Designing a minibinder against a sigma-70 family sigma factor

The target is a sigma-70 family RNA polymerase sigma factor from the PVC group of bacteria, or possibly one domain of it. Proteins of this family direct RNA polymerase to promoters.

Target sequence: MAADSPNSDAPPPLSTERQEGFVRLLNEAHGLLLRYVMSLLGNRHDAEDVLQRSSVVMWRRFATFEPGTDFIAWATTVAFYEVRNFQRVTGRCQLKFDDELMHMLAAERVDLVRQWSRRTEALELCVEKLDRASRTLVEAVYTEGMPAHEVARQQGCAPKTIYNKLNFIRRALAECVQRRLAETTP

The site is broad and mostly helical, with hydrophobic patches set among charged side chains. The binder has 90 residues and meets it chiefly through its third helix.

Starting binder sequence: MPFVVEVEESEPVRLSPEQLDESFDNFEFELVRESEDGEEYRVYLPGMRVRIVLPRRLLRHLSSPEEVRAILRFYLYNAHDYIHAGLLTQ

A model of the two together, with the target as the first chain:
Amino acid sequence: MAADSPNSDAPPPLSTERQEGFVRLLNEAHGLLLRYVMSLLGNRHDAEDVLQRSSVVMWRRFATFEPGTDFIAWATTVAFYEVRNFQRVTGRCQLKFDDELMHMLAAERVDLVRQWSRRTEALELCVEKLDRASRTLVEAVYTEGMPAHEVARQQGCAPKTIYNKLNFIRRALAECVQRRLAETTP
Amino acid sequence: MPFVVEVEESEPVRLSPEQLDESFDNFEFELVRESEDGEEYRVYLPGMRVRIVLPRRLLRHLSSPEEVRAILRFYLYNAHDYIHAGLLTQ
């Protein structure tokens, strides 16, 4: 049951369902938001700090987010102002853009991310279709960054065996992605 | 404007998303084409090349090579998932 607040002077607390929805949306958006903040701040530590601060602001303002609209765009707006605040307060900014340029970049980013997402989404689906051994290998090398020779050592085979498996998987993924994009061409 | 990812297969570099991010902070680049519509840059990353077209309207706000690098860096970070997908499919 949603826990609505009886307080008439404050916005009602978010229901449990809305709270869980926020967590899901934020988790799904985390990578894109971190990339955006990193693109403006010049180092990962500061970017993670700012994104954490942004998440608190997003949580406080989530009641004002219109369900069914673009969460990434809304969250990016929050992150934008938190980046500016961080730069102003700390004086730490190696990549200064004037406000007009930053607004142009934010708008361009929305369009570019939409164009790129068709391929990325197709790839994610194609990776899920790989057999378990192939998916595990892809995750070890491309997600965790494990060197192929270390994977080969753990599996008791030559590194060339791993390279050959990866090349085969890459060809299968490329074919799968290409097929999916052709089927969903707008 | 499209990105074009050109993966070099002579050195099979396999990068995690975090390792790819680290490459975006230190890269070489060159201008390869200039037109009224914008400028095309080639960016050199470990095991790959990325071509980035900067539209003229953005370039008008830039006054130094350091600002061009900053814009290219902005594009690289925001295209991270697209570039990383290129490593898996090229």
């Amino acid at each position: 049951m949603a826990a609505d607040s009886p307080n008439s002077d404050a916005p009602p607390p978010l229901s449990t369902e809305r709270q869980e929805g926020f967590v899901r949306l934020l988790n799904e958006a985390h990578g894109l938001l971190l990339r955006y903040v990193m693109s403006l701040l010049g180092n990962r530590h500061d970017a993670e700090d700012v994104l954490q601060r942004s998440s608190v602001v997003m949580w406080r303002r989530f009641a004002t987010f219109e369900p069914g609209t673009d969460f990434i765009a809304w969250a990016t707006t929050v992150a934008f102002y938190e980046v500016r605040n961080f730069q102003r307060v700390t004086g730490r900014c190696q990549l200064k853009f004037d406000d007009e340029l930053m607004h142009m970049l934010a708008a361009e980013r929305v369009d570019l991310v939409r164009q790129w997402s068709r391929r990325t989404e197709a790839l994610e689906l194609c990776v899920e279709k790989l057999d378990r051994a192939s998916r595990t290998l892809v995750e070890a090398v491309y997600t965790e960054g494990m060197p192929a020779h270390e994977v080969a050592r753990q599996q008791g085979c030559a590194p060339k065996t791993i390279y050959n498996k990866l090349n085969f998987i890459r060809r299968a993924l490329a074919e799968c992605v290409q097929r999916r994009l052709a089927e969903t061409t707008p | 404007m499209p990105f074009v990812v050109e993966v070099e297969e002579s050195e099979p570099v396999r990068l995690s998303p975090e390792q790819l991010d680290e490459s975006f902070d230190n890269f070489e680049f060159e201008l390869v084409r200039e037109s009224e519509d914008g400028e095309e840059y080639r960016v050199y990353l470990p095991g790959m090349r990325v071509r980035i077209v900067l539209p003229r309207r953005l370039l008008r706000h830039l006054s130094s090579p350091e600002e061009v690098r900053a814009i290219l860096r902005f594009y690289l970070y925001n295209a991270h998932d697209y570039i990383h997908a290129g490593l898996l499919t090229q």

Every structure here, and every gain, loss or lack of change, comes from calculation rather than measurement. Each trial mutates the best design so far.

Problem: Binder Ser16, in a loop, only grazes the target from Tyr142 to Gly145. What does S16Y do?

Solution: Predicted binding is about the same, so the starting design stays. The tyrosine rests against target Glu144 and Gly145, but binder Arg14 loses contact with target Val141, perhaps cancelling any gain.

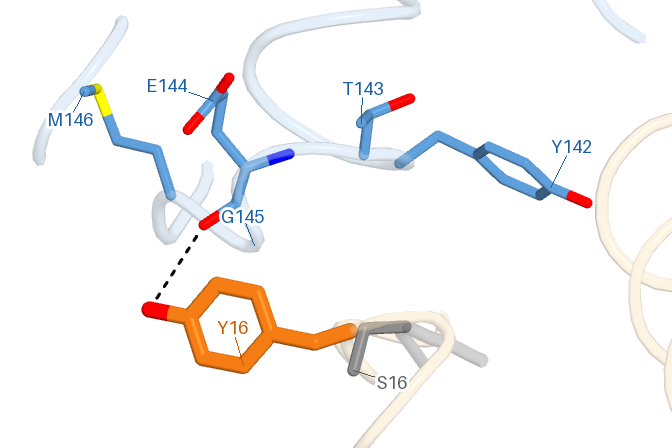
S16Y beside target Tyr142 to Met146, with the old side chain gray, the new one orange and target residues blue. Throughout, dashed lines are the polar contacts of just the one model drawn; only those that persist from model to model count as bonds in the text.

Problem: Gln19, in the binder's first helix, brushes target Gly145. How does Q19E fare?

Solution: No real change in binding is expected, and glutamine stays. The glutamate finds no lasting partner, suggesting that this position contributes little. Elsewhere, binder Phe3 meets target Leu112.

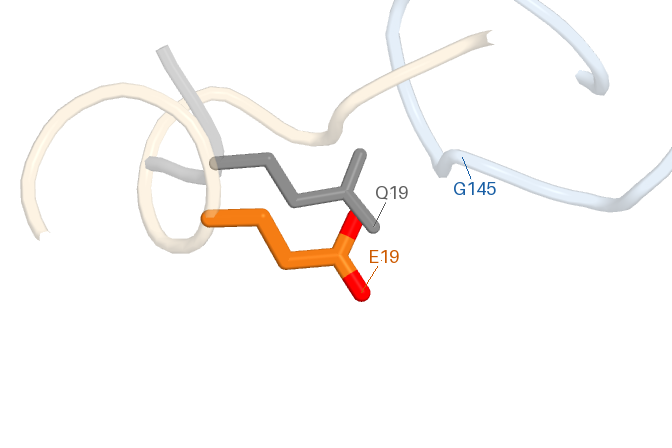
Q19E shown with target Gly145.

Problem: Binder loop residue Arg14 lies against target Val141 and Tyr142, hydrogen bonds to the latter, and sits near target Arg170. What follows from R14G?

Solution: The variant is expected to be a stronger binder and becomes the best design so far. Glycine hardly meets the target, but binder Ser10 gains a backbone hydrogen bond to target Arg170, and binder Pro12 settles against target Leu166 and Arg170. Removing repulsion between the arginines, perhaps helped by glycine's flexibility, probably outweighs the lost contacts.

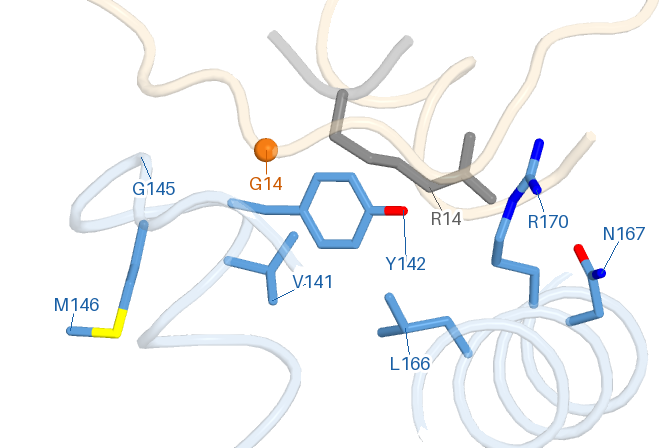
R14G among target Val141, Tyr142, Leu166 and Arg170.

Problem: In the binder's third helix, Ile71 touches target Phe97 and Leu105, while Phe74 touches target Tyr36, Ser39, Leu40 and Leu105. Binder Leu87 meets target Tyr142 and bonds through its backbone to target Arg170. What happens with I71L, F74Y and L87R together?

Solution: A stronger binder is expected, and all three carry forward. Binder Leu71 and Arg87 keep their predecessors' contacts, and Tyr74 keeps all but target Tyr36. Binder Arg73 gains a hydrogen bond to the backbone of target Met38, while binder Ser10 and His84 lose theirs to the target. These shifts do not clearly explain the gain, and no single mutation can take credit.

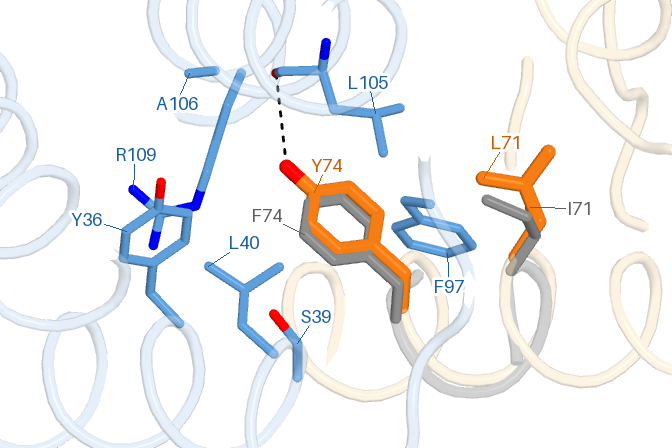
F74Y and I71L with target Tyr36, Ser39, Leu40, Phe97 and Leu105.

Problem: Asp21, in the binder's first helix, forms a salt bridge with target Arg35. Does lengthening it by D21E matter?

Solution: Expected binding holds level, so aspartate remains. Glutamate pairs with both Arg35 and Arg44 of the target, but binder His80 loses its hydrogen bond to that Arg35, possibly an even trade.

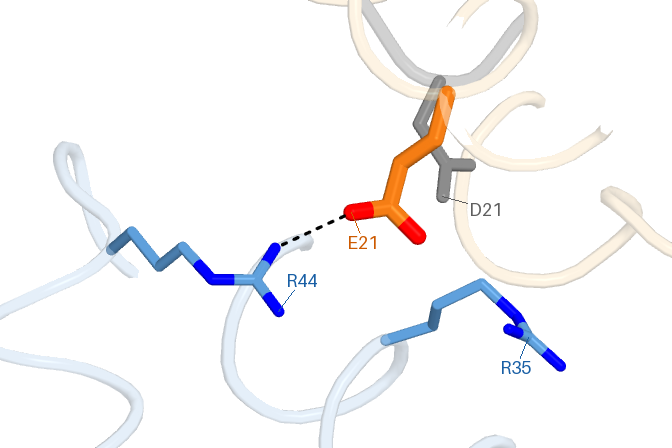
D21E with target Arg35 and Arg44.

Problem: Binder Phe3, in a loop, has no persistent target contact in the best design so far. What is the effect of F3V?

Solution: This design is expected to be a stronger binder, and the mutation is kept. Valine only skims target Leu112, while binder Tyr82 gains a hydrogen bond to target Arg119. The benefit may be indirect, since valine's own contacts do not explain it.

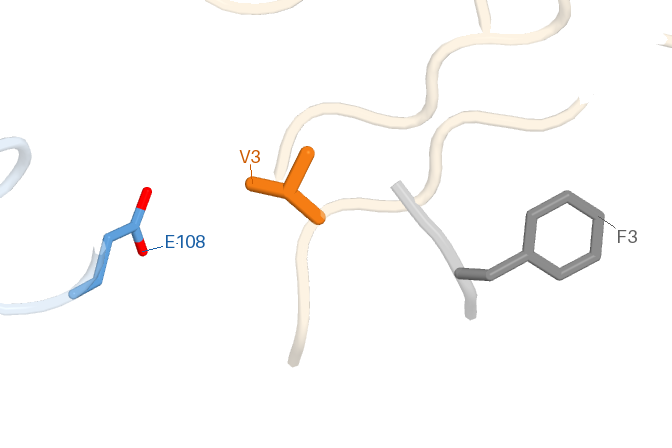
F3V near target Glu108, with the old binder overlaid on the new pose.

Problem: Binder Ser16 grazes target Tyr142 to Gly145. In the third helix, binder Tyr82 lies against target Trp116 and hydrogen bonds to target Arg119, and binder Thr89 touches target Leu173 and Ala174. What do S16Y, Y82P and T89S do together?

Solution: The result is expected to be a weaker binder and is set aside. Binder Tyr16 bonds to the backbone of target Glu144, and Ser89 keeps threonine's partners, but Pro82 holds only target Trp116. The salt bridge from binder Glu6 to target Arg119 also goes. Proline, which lacks the backbone hydrogen a helix relies on, is the likeliest cause, though it is not tested alone.

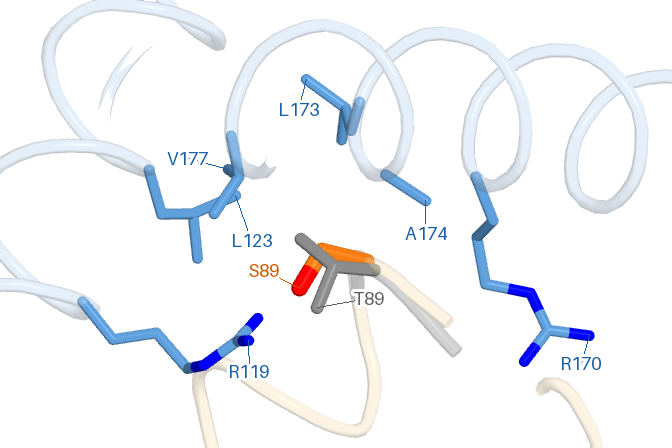
T89S with target Leu173, Ala174 and their neighbors.

Problem: Pro17, in the binder's first helix, rests on target Thr143. How does P17A compare?

Solution: It is expected to bind about equally well, and proline stays. Alanine scarcely reaches Thr143, while binder Asp81 gains a salt bridge with target Arg35. The proline's contact seems minor.

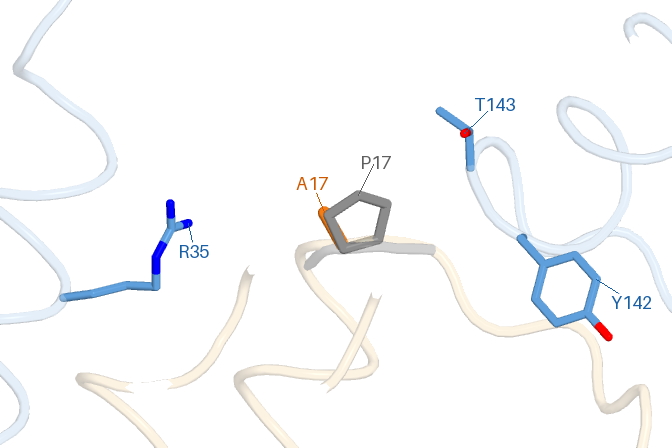
P17A with target Arg35, Tyr142 and Thr143.

Problem: Binder Tyr82 contacts target Trp116 and Arg119, hydrogen bonding to the arginine. What if Y82F removes its hydroxyl?

Solution: Predicted strength barely moves, and tyrosine is retained. Phenylalanine touches both residues without the hydrogen bond, so the ring probably matters more than the hydroxyl.

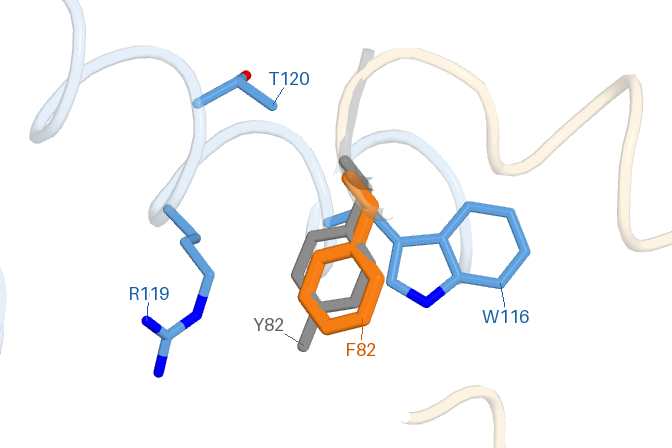
Y82F with target Trp116, Arg119 and Thr120.

Problem: Binder loop residue Pro12 sits against target Tyr163 and Leu166. What comes of P12S?

Solution: Neither a stronger nor a weaker binder is expected, so proline remains. Serine keeps Tyr163 and hydrogen bonds to target Arg170, but binder Arg87 loses its backbone bond to that arginine. One interaction may simply replace another.

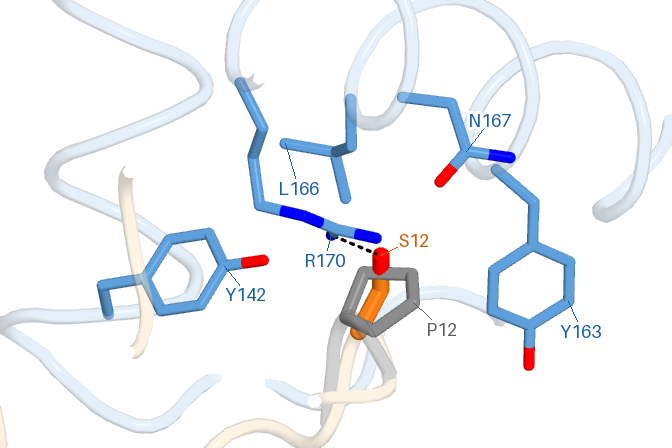
P12S with target Tyr163, Leu166 and Arg170.

Problem: Glu67, in the binder's third helix, lightly touches target Lys96 and Phe97. What does E67L change?

Solution: Expected binding is essentially unchanged, and the mutation is dropped. Leucine makes the same faint contacts, probably too marginal for its hydrophobic surface to help.

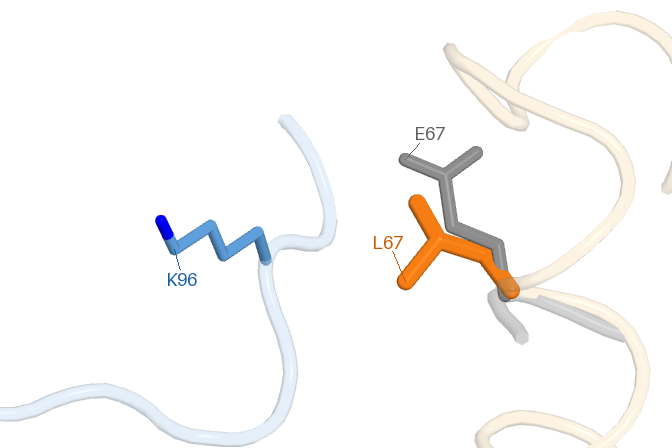
E67L beside target Lys96.

Problem: What happens when P12D puts an acid in place of binder Pro12, which contacts target Tyr163 and Leu166?

Solution: A comparable binder is expected, and proline again stays. Aspartate gives up both contacts and only brushes target Tyr142, while binder Ser10 and Leu15 lose backbone hydrogen bonds to the target. This loop's exact fit appears forgiving.

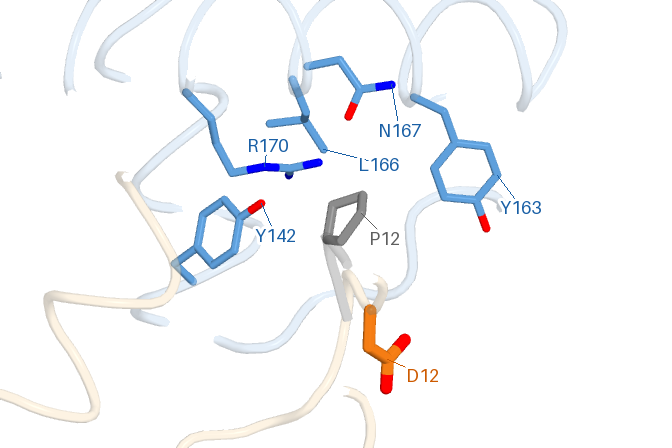
P12D with target Tyr142, Tyr163, Leu166 and Arg170.

Problem: Leu58, in the binder's second helix, nestles against target Leu101, Met104 and Leu105. Binder Asp25, in the first helix, grazes target Met38, and binder Gly86, in the third, grazes target Arg119. How do D25T, L58R and G86K fare together?

Solution: They are expected to give a weaker binder, and none is kept. Binder Thr25 has no stable contact. Binder Arg58 leaves target Leu105 and takes over the salt bridge to target Glu108 from binder Arg57, while binder Lys86 brings positive charge beside target Arg119. Lost hydrophobic contact and new repulsion are both plausible causes, and this trial cannot separate them.

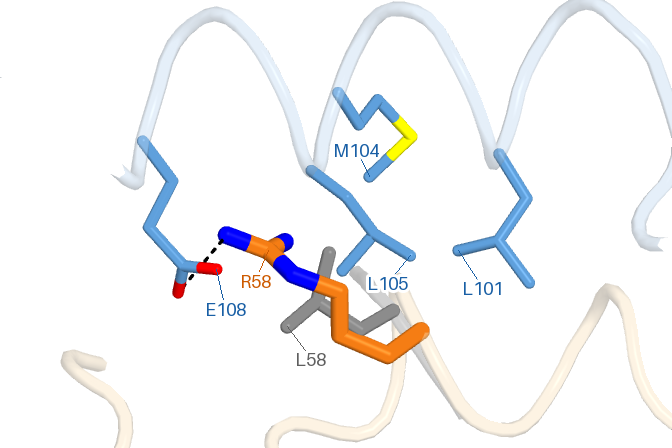
L58R with target Leu101, Met104, Leu105 and Glu108.

Problem: Binder loop residue Glu11 makes glancing contact with target Tyr142 and Arg170. What does reversing its charge with E11R do?

Solution: The predicted affinity is much the same, so glutamate stays. The new arginine only skims Arg170, probably too loosely for its charge to count.

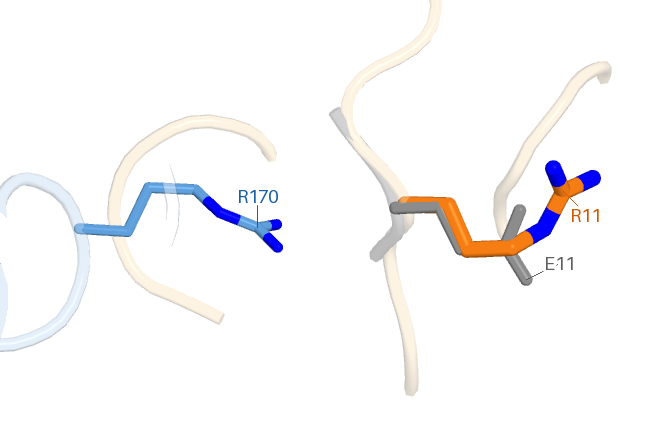
E11R near target Arg170.

Problem: Binder Leu58 touches target Leu101, Met104 and Leu105. What results from L58Y?

Solution: The variant is expected to be an equally good binder and is not adopted. Tyrosine keeps those partners and hydrogen bonds to target Glu108, while binder Arg57 loses contact with target Met104. An aromatic ring apparently covers this hydrophobic patch about as well as leucine.

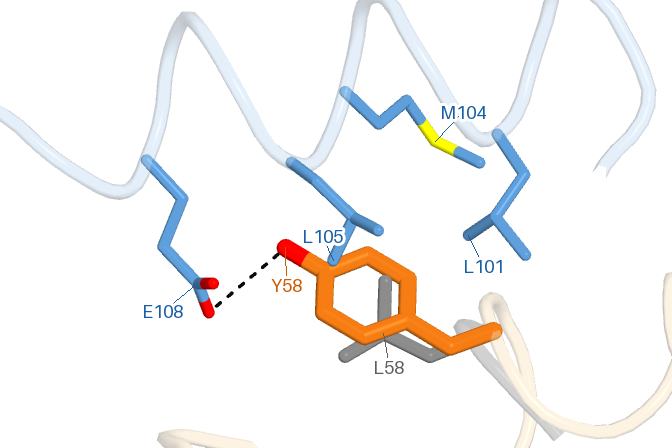
L58Y with target Leu101, Met104, Leu105 and Glu108.

Problem: Thr89, at the end of the binder's third helix, meets target Leu173 and Ala174. How does T89I perform?

Solution: Binding is expected to stay about level, and threonine remains. Isoleucine also reaches target Arg119 and Val177, though binder Ala85 loses touch with that arginine. Extra contact at this helix end seems to add little.

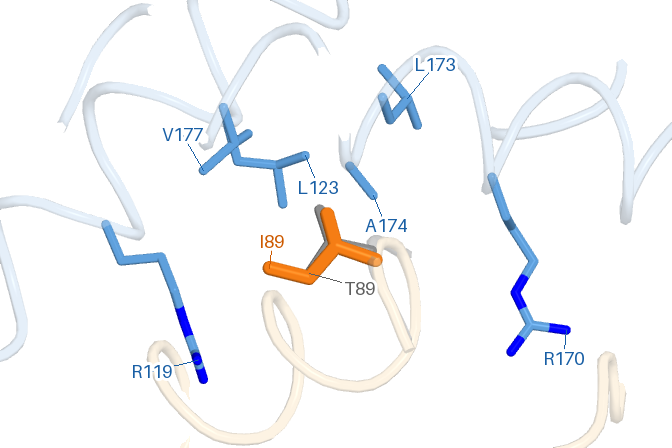
T89I with target Arg119, Leu173, Ala174 and Val177.

Problem: Asn78, midway along the binder's third helix, hydrogen bonds to target Ser39 and Arg109. What does N78D bring?

Solution: No clear difference in strength is predicted, so asparagine is kept. Aspartate forms a salt bridge with Arg109 and touches target Trp116, but loses the bond to Ser39. Binder Glu6 and Tyr82 also lose their polar links to target Arg119, so gains and losses may balance.

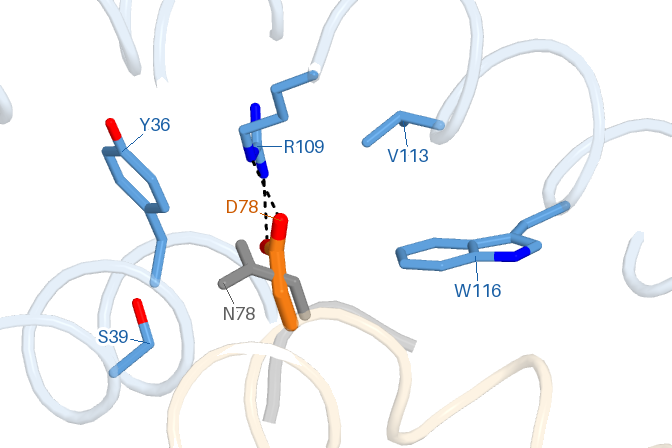
N78D with target Ser39, Arg109 and Trp116.

Problem: Binder Gln19 brushes target Gly145, binder loop residue Leu62 just reaches target Leu101, and binder Leu71 lies against target Phe97 and Leu105. What is the combined effect of Q19E, L62F and L71E?

Solution: A weaker binder is expected, and the best design so far stands. Binder Glu19 remains peripheral and Phe62 settles on target Leu101, but Glu71 hardly touches leucine's former partners. Binder Leu58 also loses target Leu101. A charge facing this hydrophobic patch is the likeliest cause, although an effect of L62F cannot be excluded.

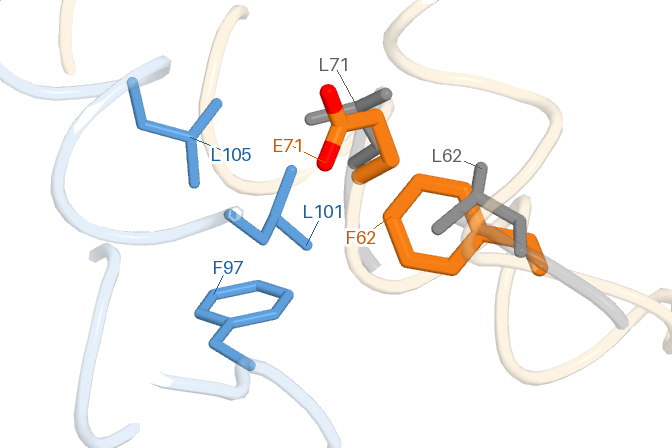
L71E and L62F with target Phe97, Leu101 and Leu105.

The best design overall carries F3V, R14G, I71L, F74Y and L87R. It is expected to be a far stronger binder than the start, and its interface is predicted with confidence.

Final binder sequence: MPVVVEVEESEPVGLSPEQLDESFDNFEFELVRESEDGEEYRVYLPGMRVRIVLPRRLLRHLSSPEEVRALLRYYLYNAHDYIHAGRLTQ

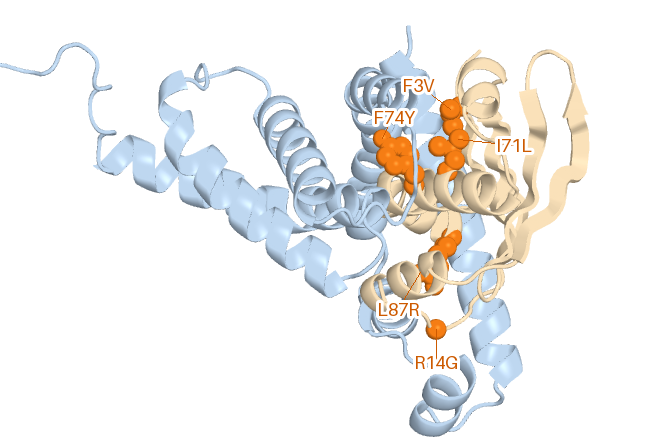
The whole final complex, with the target pale blue, the binder pale orange and side chains that differ from the start as orange spheres.

Against this target, the predictions favor hydrophobic or aromatic side chains over the patch formed by target Phe97, Leu101, Met104 and Leu105. On the binder, that means leucine or tyrosine at 58, an aliphatic residue at 71 and an aromatic ring at 74. Further along an unbroken third helix, they favor tyrosine or phenylalanine at 82 against target Trp116 and Arg119. Binder Leu88, never varied here, covers target Leu123, Tyr142 and Leu173.

Polar partners complete the modelled interface: an acid at binder position 21 for target Arg35, asparagine or aspartate at 78 for target Arg109, and binder Arg57 for target Glu108. The predictions also prefer glycine to arginine at binder position 14, near target Arg170, and valine to phenylalanine at 3. Binder positions 11, 12, 16, 17, 19, 67 and 89 tolerate the single mutations tried.

The features to avoid, inferred from combined mutations, are proline within the third helix, charged residues facing the hydrophobic patch, and a positive side chain pressed against target Arg119.